The site on this PIG-L family deacetylase from a Poribacteria bacterium poses a mixed chemical problem. A greasy, aromatic patch rich in tryptophan, tyrosine and phenylalanine lies beside basic side chains and a polar, serine-containing loop. A binder must cover the first without leaving the others poorly matched. Nothing here was tested at the bench: the structures and the binding outcomes are all model predictions.

Target sequence: MPVNKLMIVAHPDDETLFGGGELIKHRGEYKVVALDYGNHLMRHKEFICAMELLGVKKWEHWDGEPYKSSTAYNESILIPRIEKVLNEEDWDKVVTHNQGGEYGHYRHISIHNVMARLCPEKLWVFDTCMNSPLDPNIKDRKSEVLEGCYPTQKQVLRWFKWDYERIIKYQQQSKNRPIT

Starting minibinder, 68 residues: GPEAEVARVADIFENQPLNVADYENLVRRLEVLLAQLEPLSDTGIVADTLYHVVRDRLRQARERVAAQ

Co-folded model of the target and the binder:
Amino acid sequence: MPVNKLMIVAHPDDETLFGGGELIKHRGEYKVVALDYGNHLMRHKEFICAMELLGVKKWEHWDGEPYKSSTAYNESILIPRIEKVLNEEDWDKVVTHNQGGEYGHYRHISIHNVMARLCPEKLWVFDTCMNSPLDPNIKDRKSEVLEGCYPTQKQVLRWFKWDYERIIKYQQQSKNRPIT
Amino acid sequence: GPEAEVARVADIFENQPLNVADYENLVRRLEVLLAQLEPLSDTGIVADTLYHVVRDRLRQARERVAAQ
């Protein structure tokens, strides 16, 4: 199975919480990049656990914490780093956070804005609409990864429904919108 | 700290469906939680994420109340 798809997320657990069904259904086809906490021992171990259970053979875990986690990324720093990953392959599909950051997280929104600028034609985003139930076997495997690999995030993860997942094609906005 | 109240509010959201009075109560409780989480949001990974989640749930609850 060739690695020909890319998923970029801010935090370890986002890839499984919002995209775990996709990674399971397309096992072995994705490179996964998580931008924050690569130098945080426990969070890195949790990400590696998830990569192993999901069968993700190509991944990167960055140390993107030059800012406190409650602030947006600096896009001028982020752009060249993301460009390097985008240029590694002619990716068939690129998946990331939606325009609203799923629950408004500034770093999710930063990644979306950069990705929508750099690769709008290949971009797909997480949709948090609760109308796309996962197949029960896929949902069970996603839950196994979340519970087994991400115990430090239990208080956060309980706020989300794990049995729904939808990834939708990004729809480009008008290029001539006068205000950013 | 706010951990016990976070868990109690999460339990309420898990027990759907919720009526307007439930959402009105949630607005008040989420406002208190958000005020507690804001100064903590720069101190830890979980506190930062909870701050954003609580803020989003407060927005949703206000929308439900306003839709009446």

In the starting design, binder helix 1 ran along target Trp159, with Val6, Val9, Ala10 and Phe13 against the ring and Asp11 and Glu14 paired with Arg158. Helix 3 covered Tyr103, Val156 and Phe160 through Thr49, Leu50 and Val53, while Asp48 and His52 reached toward Ser69, Ser70 and His105. This was the first incumbent.

### Val46 to Gln and Asp56 to Leu

The first design changed two binder residues. Val46, in the loop before helix 3, only grazed the target's 152–156 stretch; Asp56, on helix 3, lay against Tyr103. Predicted binding was far weaker, so the incumbent stayed. Gln46 gained hydrogen bonds to the backbone of Thr152 and Gln155, and Leu56 kept Tyr103. Those contacts don't explain the drop, and the two changes can't be separated.

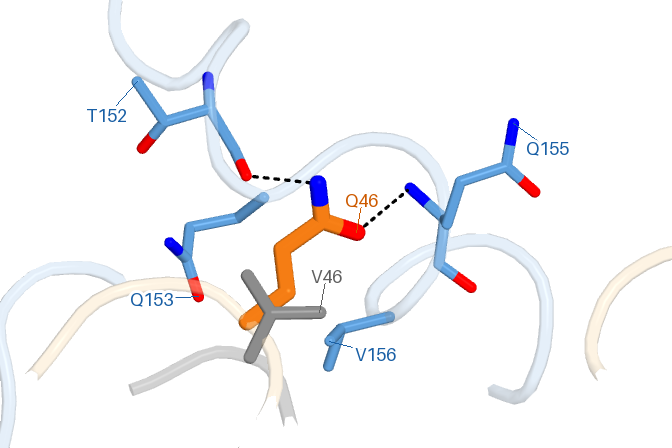
Val46 to Gln beside target Thr152, Gln153, Gln155 and Val156, with the old side chain gray, the new one orange and the target's residues blue. Each close-up shows one of several predicted models, with close polar atoms joined by dashes; only those that persist from model to model count as bonds in the text.

### Asp48 to Tyr

Asp48 opens the target-facing part of helix 3. In the incumbent it hydrogen-bonded to Ser69, His105 and the backbone of Ser70. The calculation strongly disfavored Tyr here, and the change was dropped. The model gave no reliable placement for the new interface. A likely reason is that a bulky ring can't replace a compact, negatively charged partner for these polar groups.

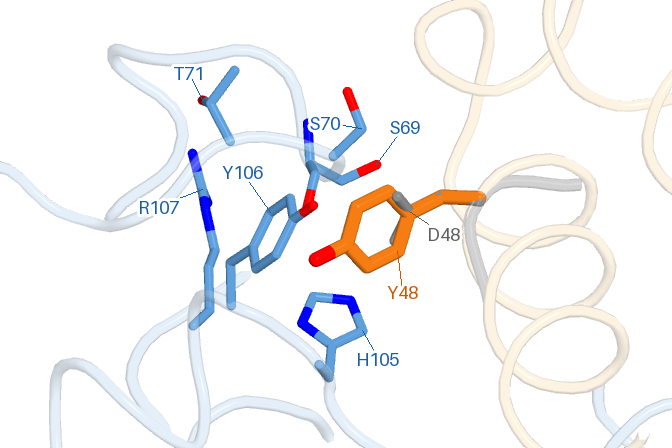
Asp48 to Tyr, laid onto the earlier design's pose, near target Ser69, Ser70, His105 and Tyr106.

### Glu14 to Met

Glu14, near the end of helix 1, formed a salt bridge with target Arg158. With Met there, the design was expected to be a much stronger binder, and it became the incumbent. Met14 lay against Trp159, Phe160 and Lys161, and its own backbone hydrogen-bonded to Lys161. Binder Leu30 also reached Trp159, though Asp48 lost its bond to the Ser70 backbone. The likely gain is nonpolar contact with the aromatic residues, worth more here than the salt bridge.

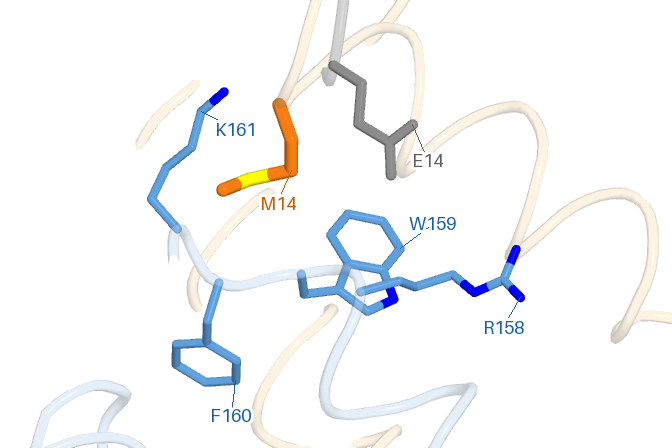
Glu14 to Met beside target Arg158, Trp159, Phe160 and Lys161.

### Val6 to Ile

Val6 sits near the start of helix 1, against Trp159. Ile adds one carbon and stays nonpolar. Even so, predicted binding fell sharply, and Met14 went forward with Val6 intact. The new side chain couldn't be placed with confidence, so the contacts don't say why. Limited room for extra bulk is one possibility.

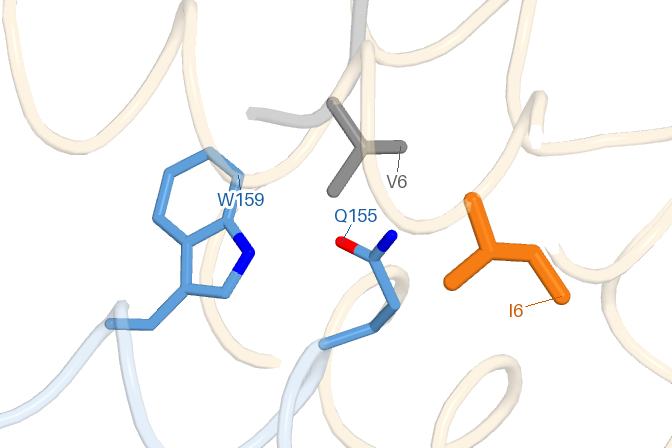
Val6 to Ile, laid onto the earlier design's pose, near target Gln155 and Trp159.

### Ala7 to Tyr and Arg57 to Val

Ala7, on helix 1, made only slight contact with Gln155 and Arg158. Arg57, on helix 3, lay against Trp159 and hydrogen-bonded to its backbone. The pair was expected to bind far more weakly, and neither change was kept. The model settled on no clear interface. Val can't supply the side-chain hydrogen bond that Arg57 made, which may have contributed, but the effect of Tyr7 is not isolated.

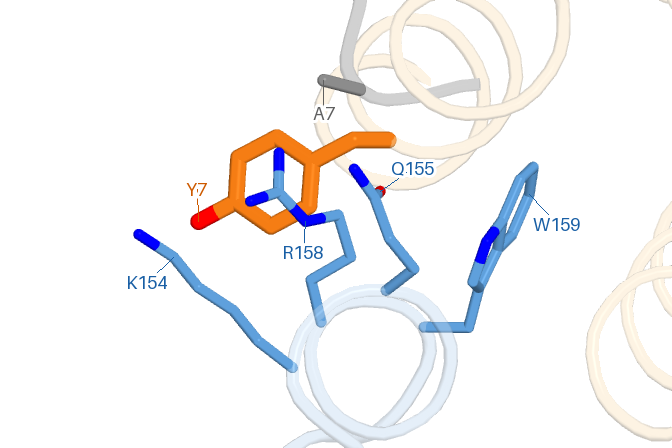
Ala7 to Tyr, laid onto the earlier design's pose, near target Lys154, Gln155, Arg158 and Trp159.

### Leu50 to Ala and Arg57 to Phe

Leu50, on helix 3, covered target Gln155 and Val156; Arg57 held the Trp159 backbone as before. This combination was also heavily disfavored by the calculation, leaving the incumbent unchanged. No trustworthy contacts were predicted for either new residue. Ala offers less nonpolar surface than Leu, and Phe lacks Arg's hydrogen-bonding group, so either loss could matter.

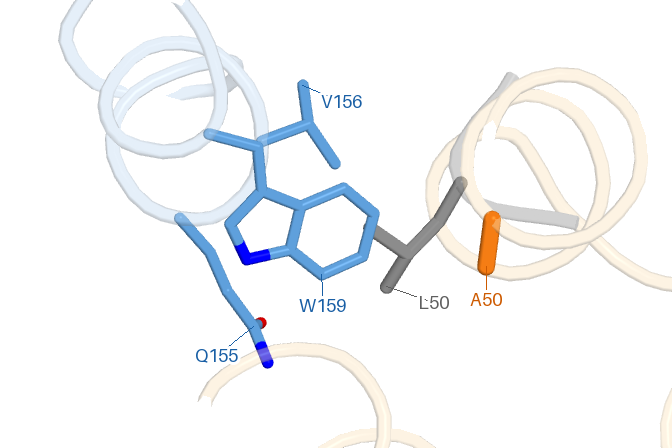
Leu50 to Ala near target Gln155, Val156 and Trp159.

### Ala10 to Gly and Arg57 to Ala

Ala10, in the middle of helix 1, touched Arg158 and Trp159, and Arg57 again served Trp159 from the other side of the interface. Binding was predicted to be much weaker, so both original residues remained. Gly10 and Ala57 each kept only a faint contact with Trp159, and the neighboring Val9 and Leu30 lost theirs. The simplest inference is that trimming two side chains left the Trp159 ring poorly covered.

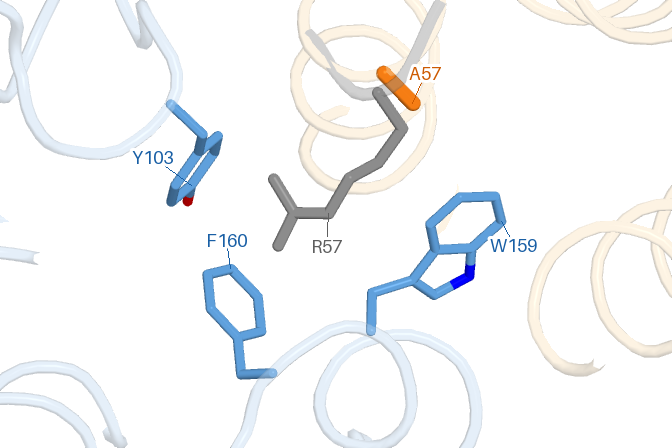
Arg57 to Ala near target Tyr103, Trp159 and Phe160.

### Asp48 to Lys

In the incumbent, Asp48 hydrogen-bonded to His105. This design reversed its charge. It was expected to be a far weaker binder and was set aside. The interface could not be modelled with confidence. As with Tyr at this position, the acidic group was gone; Lys also brought positive charge to a site that already holds target Lys68 nearby.

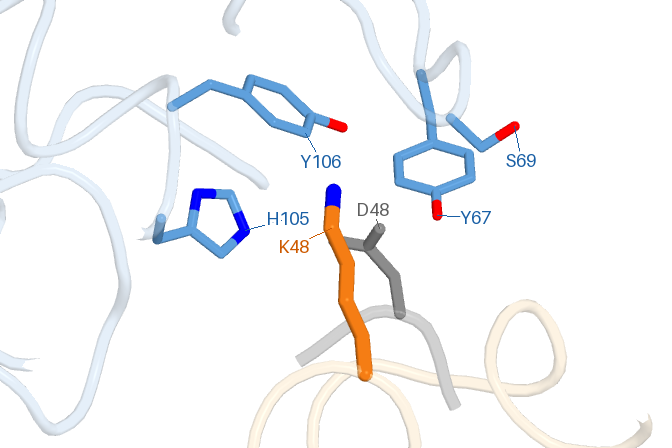
Asp48 to Lys, laid onto the earlier design's pose, near target Tyr67, Ser69, His105 and Tyr106.

### Leu30 to Tyr and Thr49 to Met

Leu30, on helix 2, had reached Trp159 once Met14 was in place. Thr49, on helix 3, touched Tyr103 and Val156. Changing both brought a large predicted loss, and the incumbent held. Neither new side chain had a dependable position. Both are bigger than the residues they replaced, so crowding is possible, but this design can't say which one did the harm.

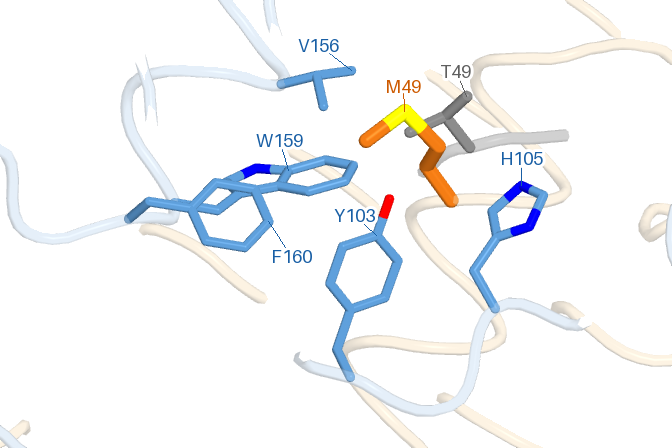
Thr49 to Met near target Tyr103, His105, Val156, Trp159 and Phe160.

### Val6 to Asp

Here the residue facing Trp159 from the start of helix 1 became acidic. The calculation strongly disfavored it, and Val6 was retained. No reliable contacts emerged. A charged group is a poor match for the nonpolar face of Trp159, which probably accounts for much of the loss, although Ile had also fared badly without any charge.

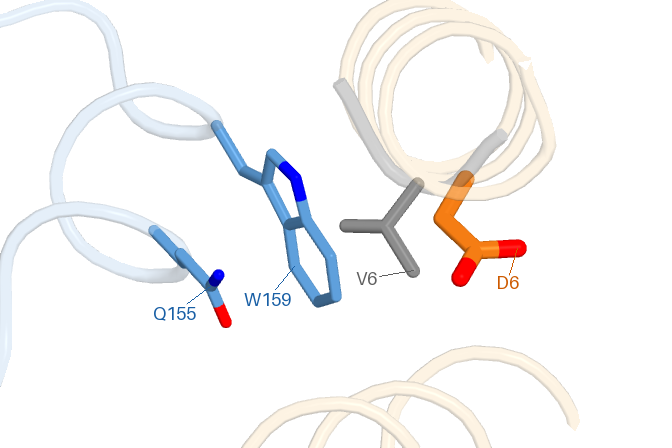
Val6 to Asp near target Gln155 and Trp159.

### Leu50 to Ala and Val53 to Ala

These two helix 3 residues cover adjoining ground: Leu50 over Gln155 and Val156, Val53 over Tyr103, Trp159 and Phe160. Cutting both back to Ala gave much weaker predicted binding, so the incumbent stood. The model no longer placed this part of the interface clearly. Lost nonpolar surface is the likely cause, shared between the two positions in an unknown proportion.

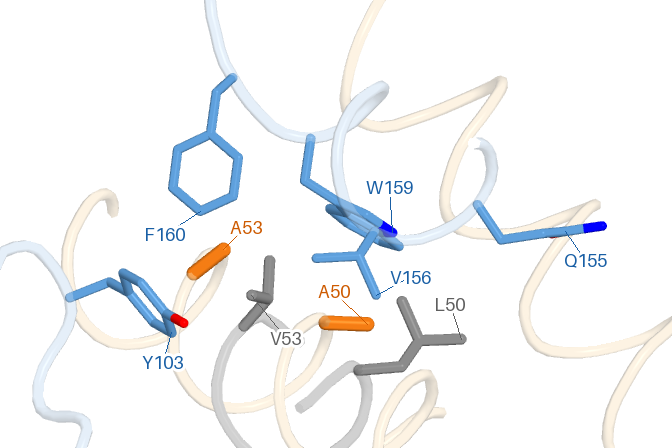
Val53 to Ala and Leu50 to Ala near target Tyr103, Gln155, Val156, Trp159 and Phe160.

### Asn15 to Gln and Val53 to Asn

Asn15, just past helix 1, hydrogen-bonded to target Lys161. Val53 lay among Tyr103, Trp159 and Phe160. With both changed, the design was predicted to bind far less well, and neither change was carried forward. Again there was no dependable pose to read. Asn is polar where Val met three aromatic residues, a plausible cost, but the role of Gln15 remains open.

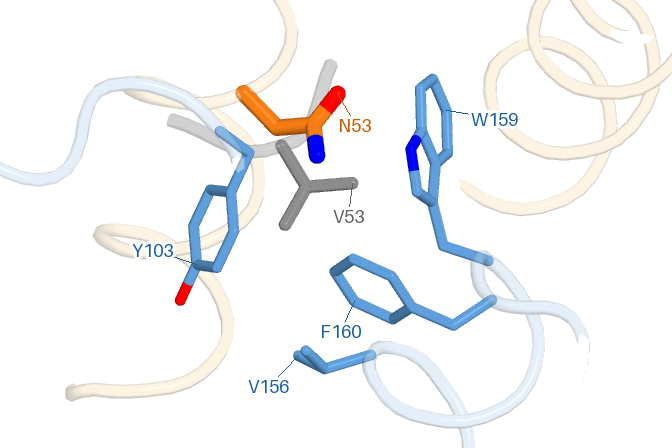
Val53 to Asn near target Tyr103, Val156, Trp159 and Phe160.

### Thr49 to Met alone

This design tested Met49 without the Leu30 change. Thr49 still touched Tyr103 and Val156 in the incumbent. Predicted binding was much weaker, and Thr49 stayed. Yet Met49 kept both contacts and added Trp159 and Phe160, while binder Asp42 gained hydrogen bonds to Ser69. The listed contacts therefore don't explain the loss. They do show that more contact need not mean a better predicted binder.

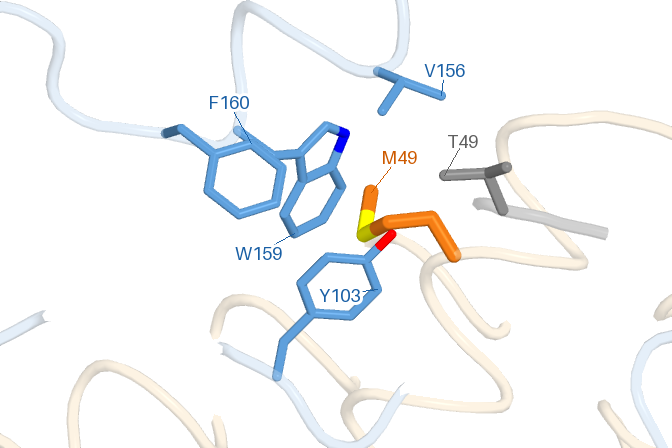
Thr49 to Met near target Tyr103, Val156, Trp159 and Phe160.

### Ala7 to Arg and Asp42 to Asn

Ala7 skimmed Gln155 and Arg158. Asp42, in the loop before helix 3, lightly touched Tyr67 and Ser69. The two changes together were expected to weaken binding greatly, and the incumbent was kept. Neither new residue was placed convincingly. Arg7 would put positive charge near target Arg158, and Asn42 removes a negative charge near Lys68; both are unfavorable in principle, but their shares are unknown.

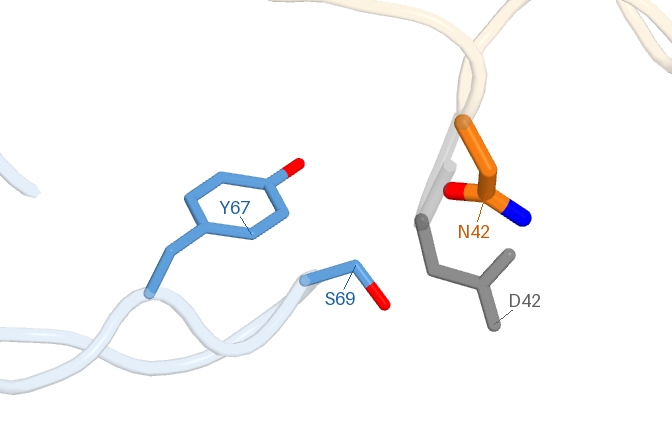
Asp42 to Asn, laid onto the earlier design's pose, near target Tyr67 and Ser69.

### Ala7 to Gln and Leu50 to Tyr

Ala7 was again paired with a second change, this time at Leu50, which covered Gln155 and Val156. The calculation came out heavily against the pair, so both original residues remained. Gln7 hydrogen-bonded to Arg158 and the Gln155 backbone, and Tyr50 bonded to Gln155. Meanwhile Ala10 lost Arg158, and Met14 lost Trp159 and Phe160. The new polar bonds probably didn't repay that lost nonpolar contact.

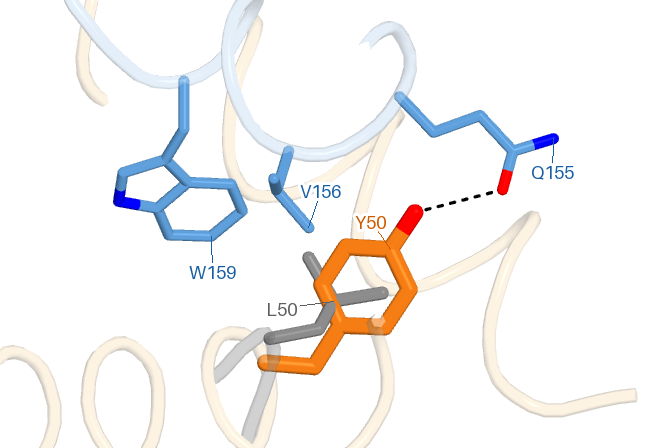
Leu50 to Tyr near target Gln155, Val156 and Trp159.

### Thr49 to Ser and His52 to Phe

Thr49 touched Tyr103 and Val156; His52, one turn along helix 3, lay against Tyr103, His105 and Tyr106. This design was predicted to bind more strongly, a plain gain, and became the incumbent with Met14 retained. Ser49 kept its neighbors and hydrogen-bonded to Tyr103. Phe52 kept its own and added Ser70. Asp48 gained Tyr37 as Ile45 lost it. Phe's nonpolar ring suits the tyrosines, but the two changes weren't separated.

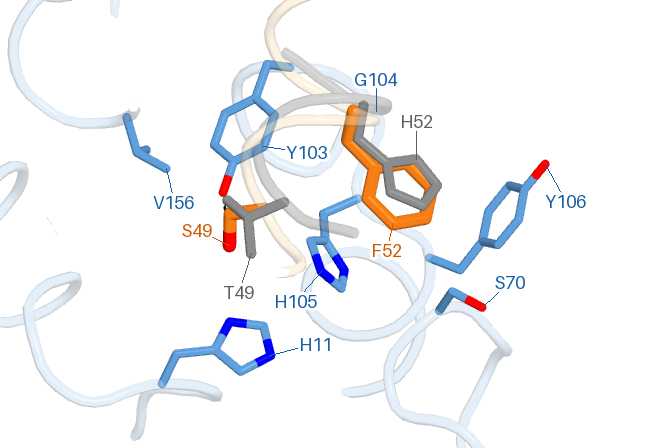
His52 to Phe and Thr49 to Ser near target Ser70, Tyr103, His105, Tyr106 and Val156.

### Val53 to Phe

Val53 still sat among Tyr103, Trp159 and Phe160. Replacing it with a larger aromatic residue made the design a far weaker expected binder, and the incumbent was unchanged. The model found no settled position for Phe53. Since the change stayed nonpolar, excess size is the likelier problem.

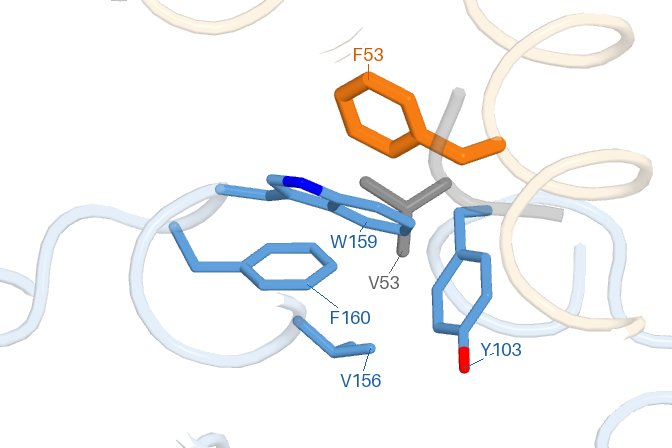
Val53 to Phe near target Tyr103, Val156, Trp159 and Phe160.

### Phe13 to Ser

Phe13, on helix 1, lay against Trp159. With Ser there, predicted binding was weaker, though the drop was less severe than most, and Phe13 was kept. Ser13 still touched Trp159, and Ile45 and Leu50 picked up contacts with His40 and Trp159. A small polar side chain probably offers Trp159 less nonpolar surface than Phe does.

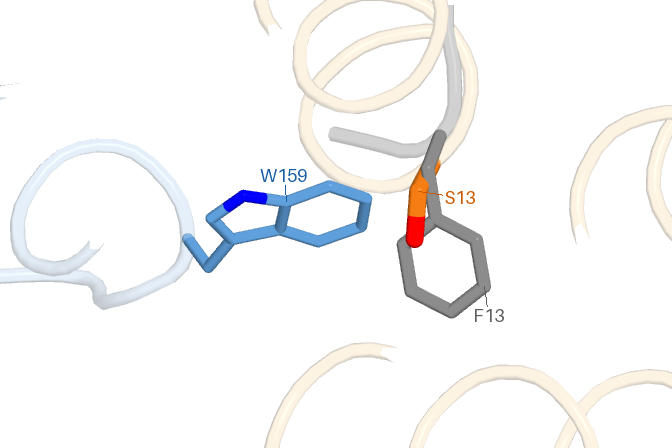
Phe13 to Ser near target Trp159.

### The best design and what this target wants

The best design carries Glu14 to Met, Thr49 to Ser and His52 to Phe, and is predicted to bind far more strongly than the start.

Final sequence: GPEAEVARVADIFMNQPLNVADYENLVRRLEVLLAQLEPLSDTGIVADSLYFVVRDRLRQARERVAAQ

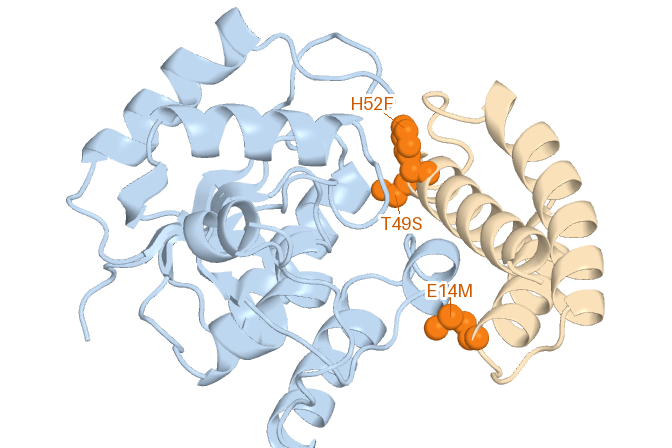
The whole final complex, with the target pale blue, the binder pale orange and the side chains that differ from the start shown as orange spheres.

The predictions favor a nonpolar surface around target Trp159. On helix 1, that means Val at 6, Phe at 13 and Met at 14; both Ile and Asp at 6 were disfavored. On helix 3, Val53 suits the space among Tyr103, Trp159 and Phe160. Phe there was disfavored alone, and Ala and Asn only in pairs. Leu50 looks worth keeping over Val156, though its replacements were never tested alone.

The polar edge needs different chemistry. Asp48 should stay acidic near Ser69 and His105, since neither Tyr nor Lys was tolerated. Position 49 favors a small side chain over Met, and Phe at 52 suits Tyr103 and Tyr106, but Ser49 and Phe52 share their credit. Arg57, which holds the Trp159 backbone, is best left alone, with the caution that every change there came with another. The same caution covers Ala7, where larger residues appeared only in losing pairs.

Avoid charge against Trp159, extra bulk at 6, 49 or 53, and polar bonds bought at the expense of aromatic contact.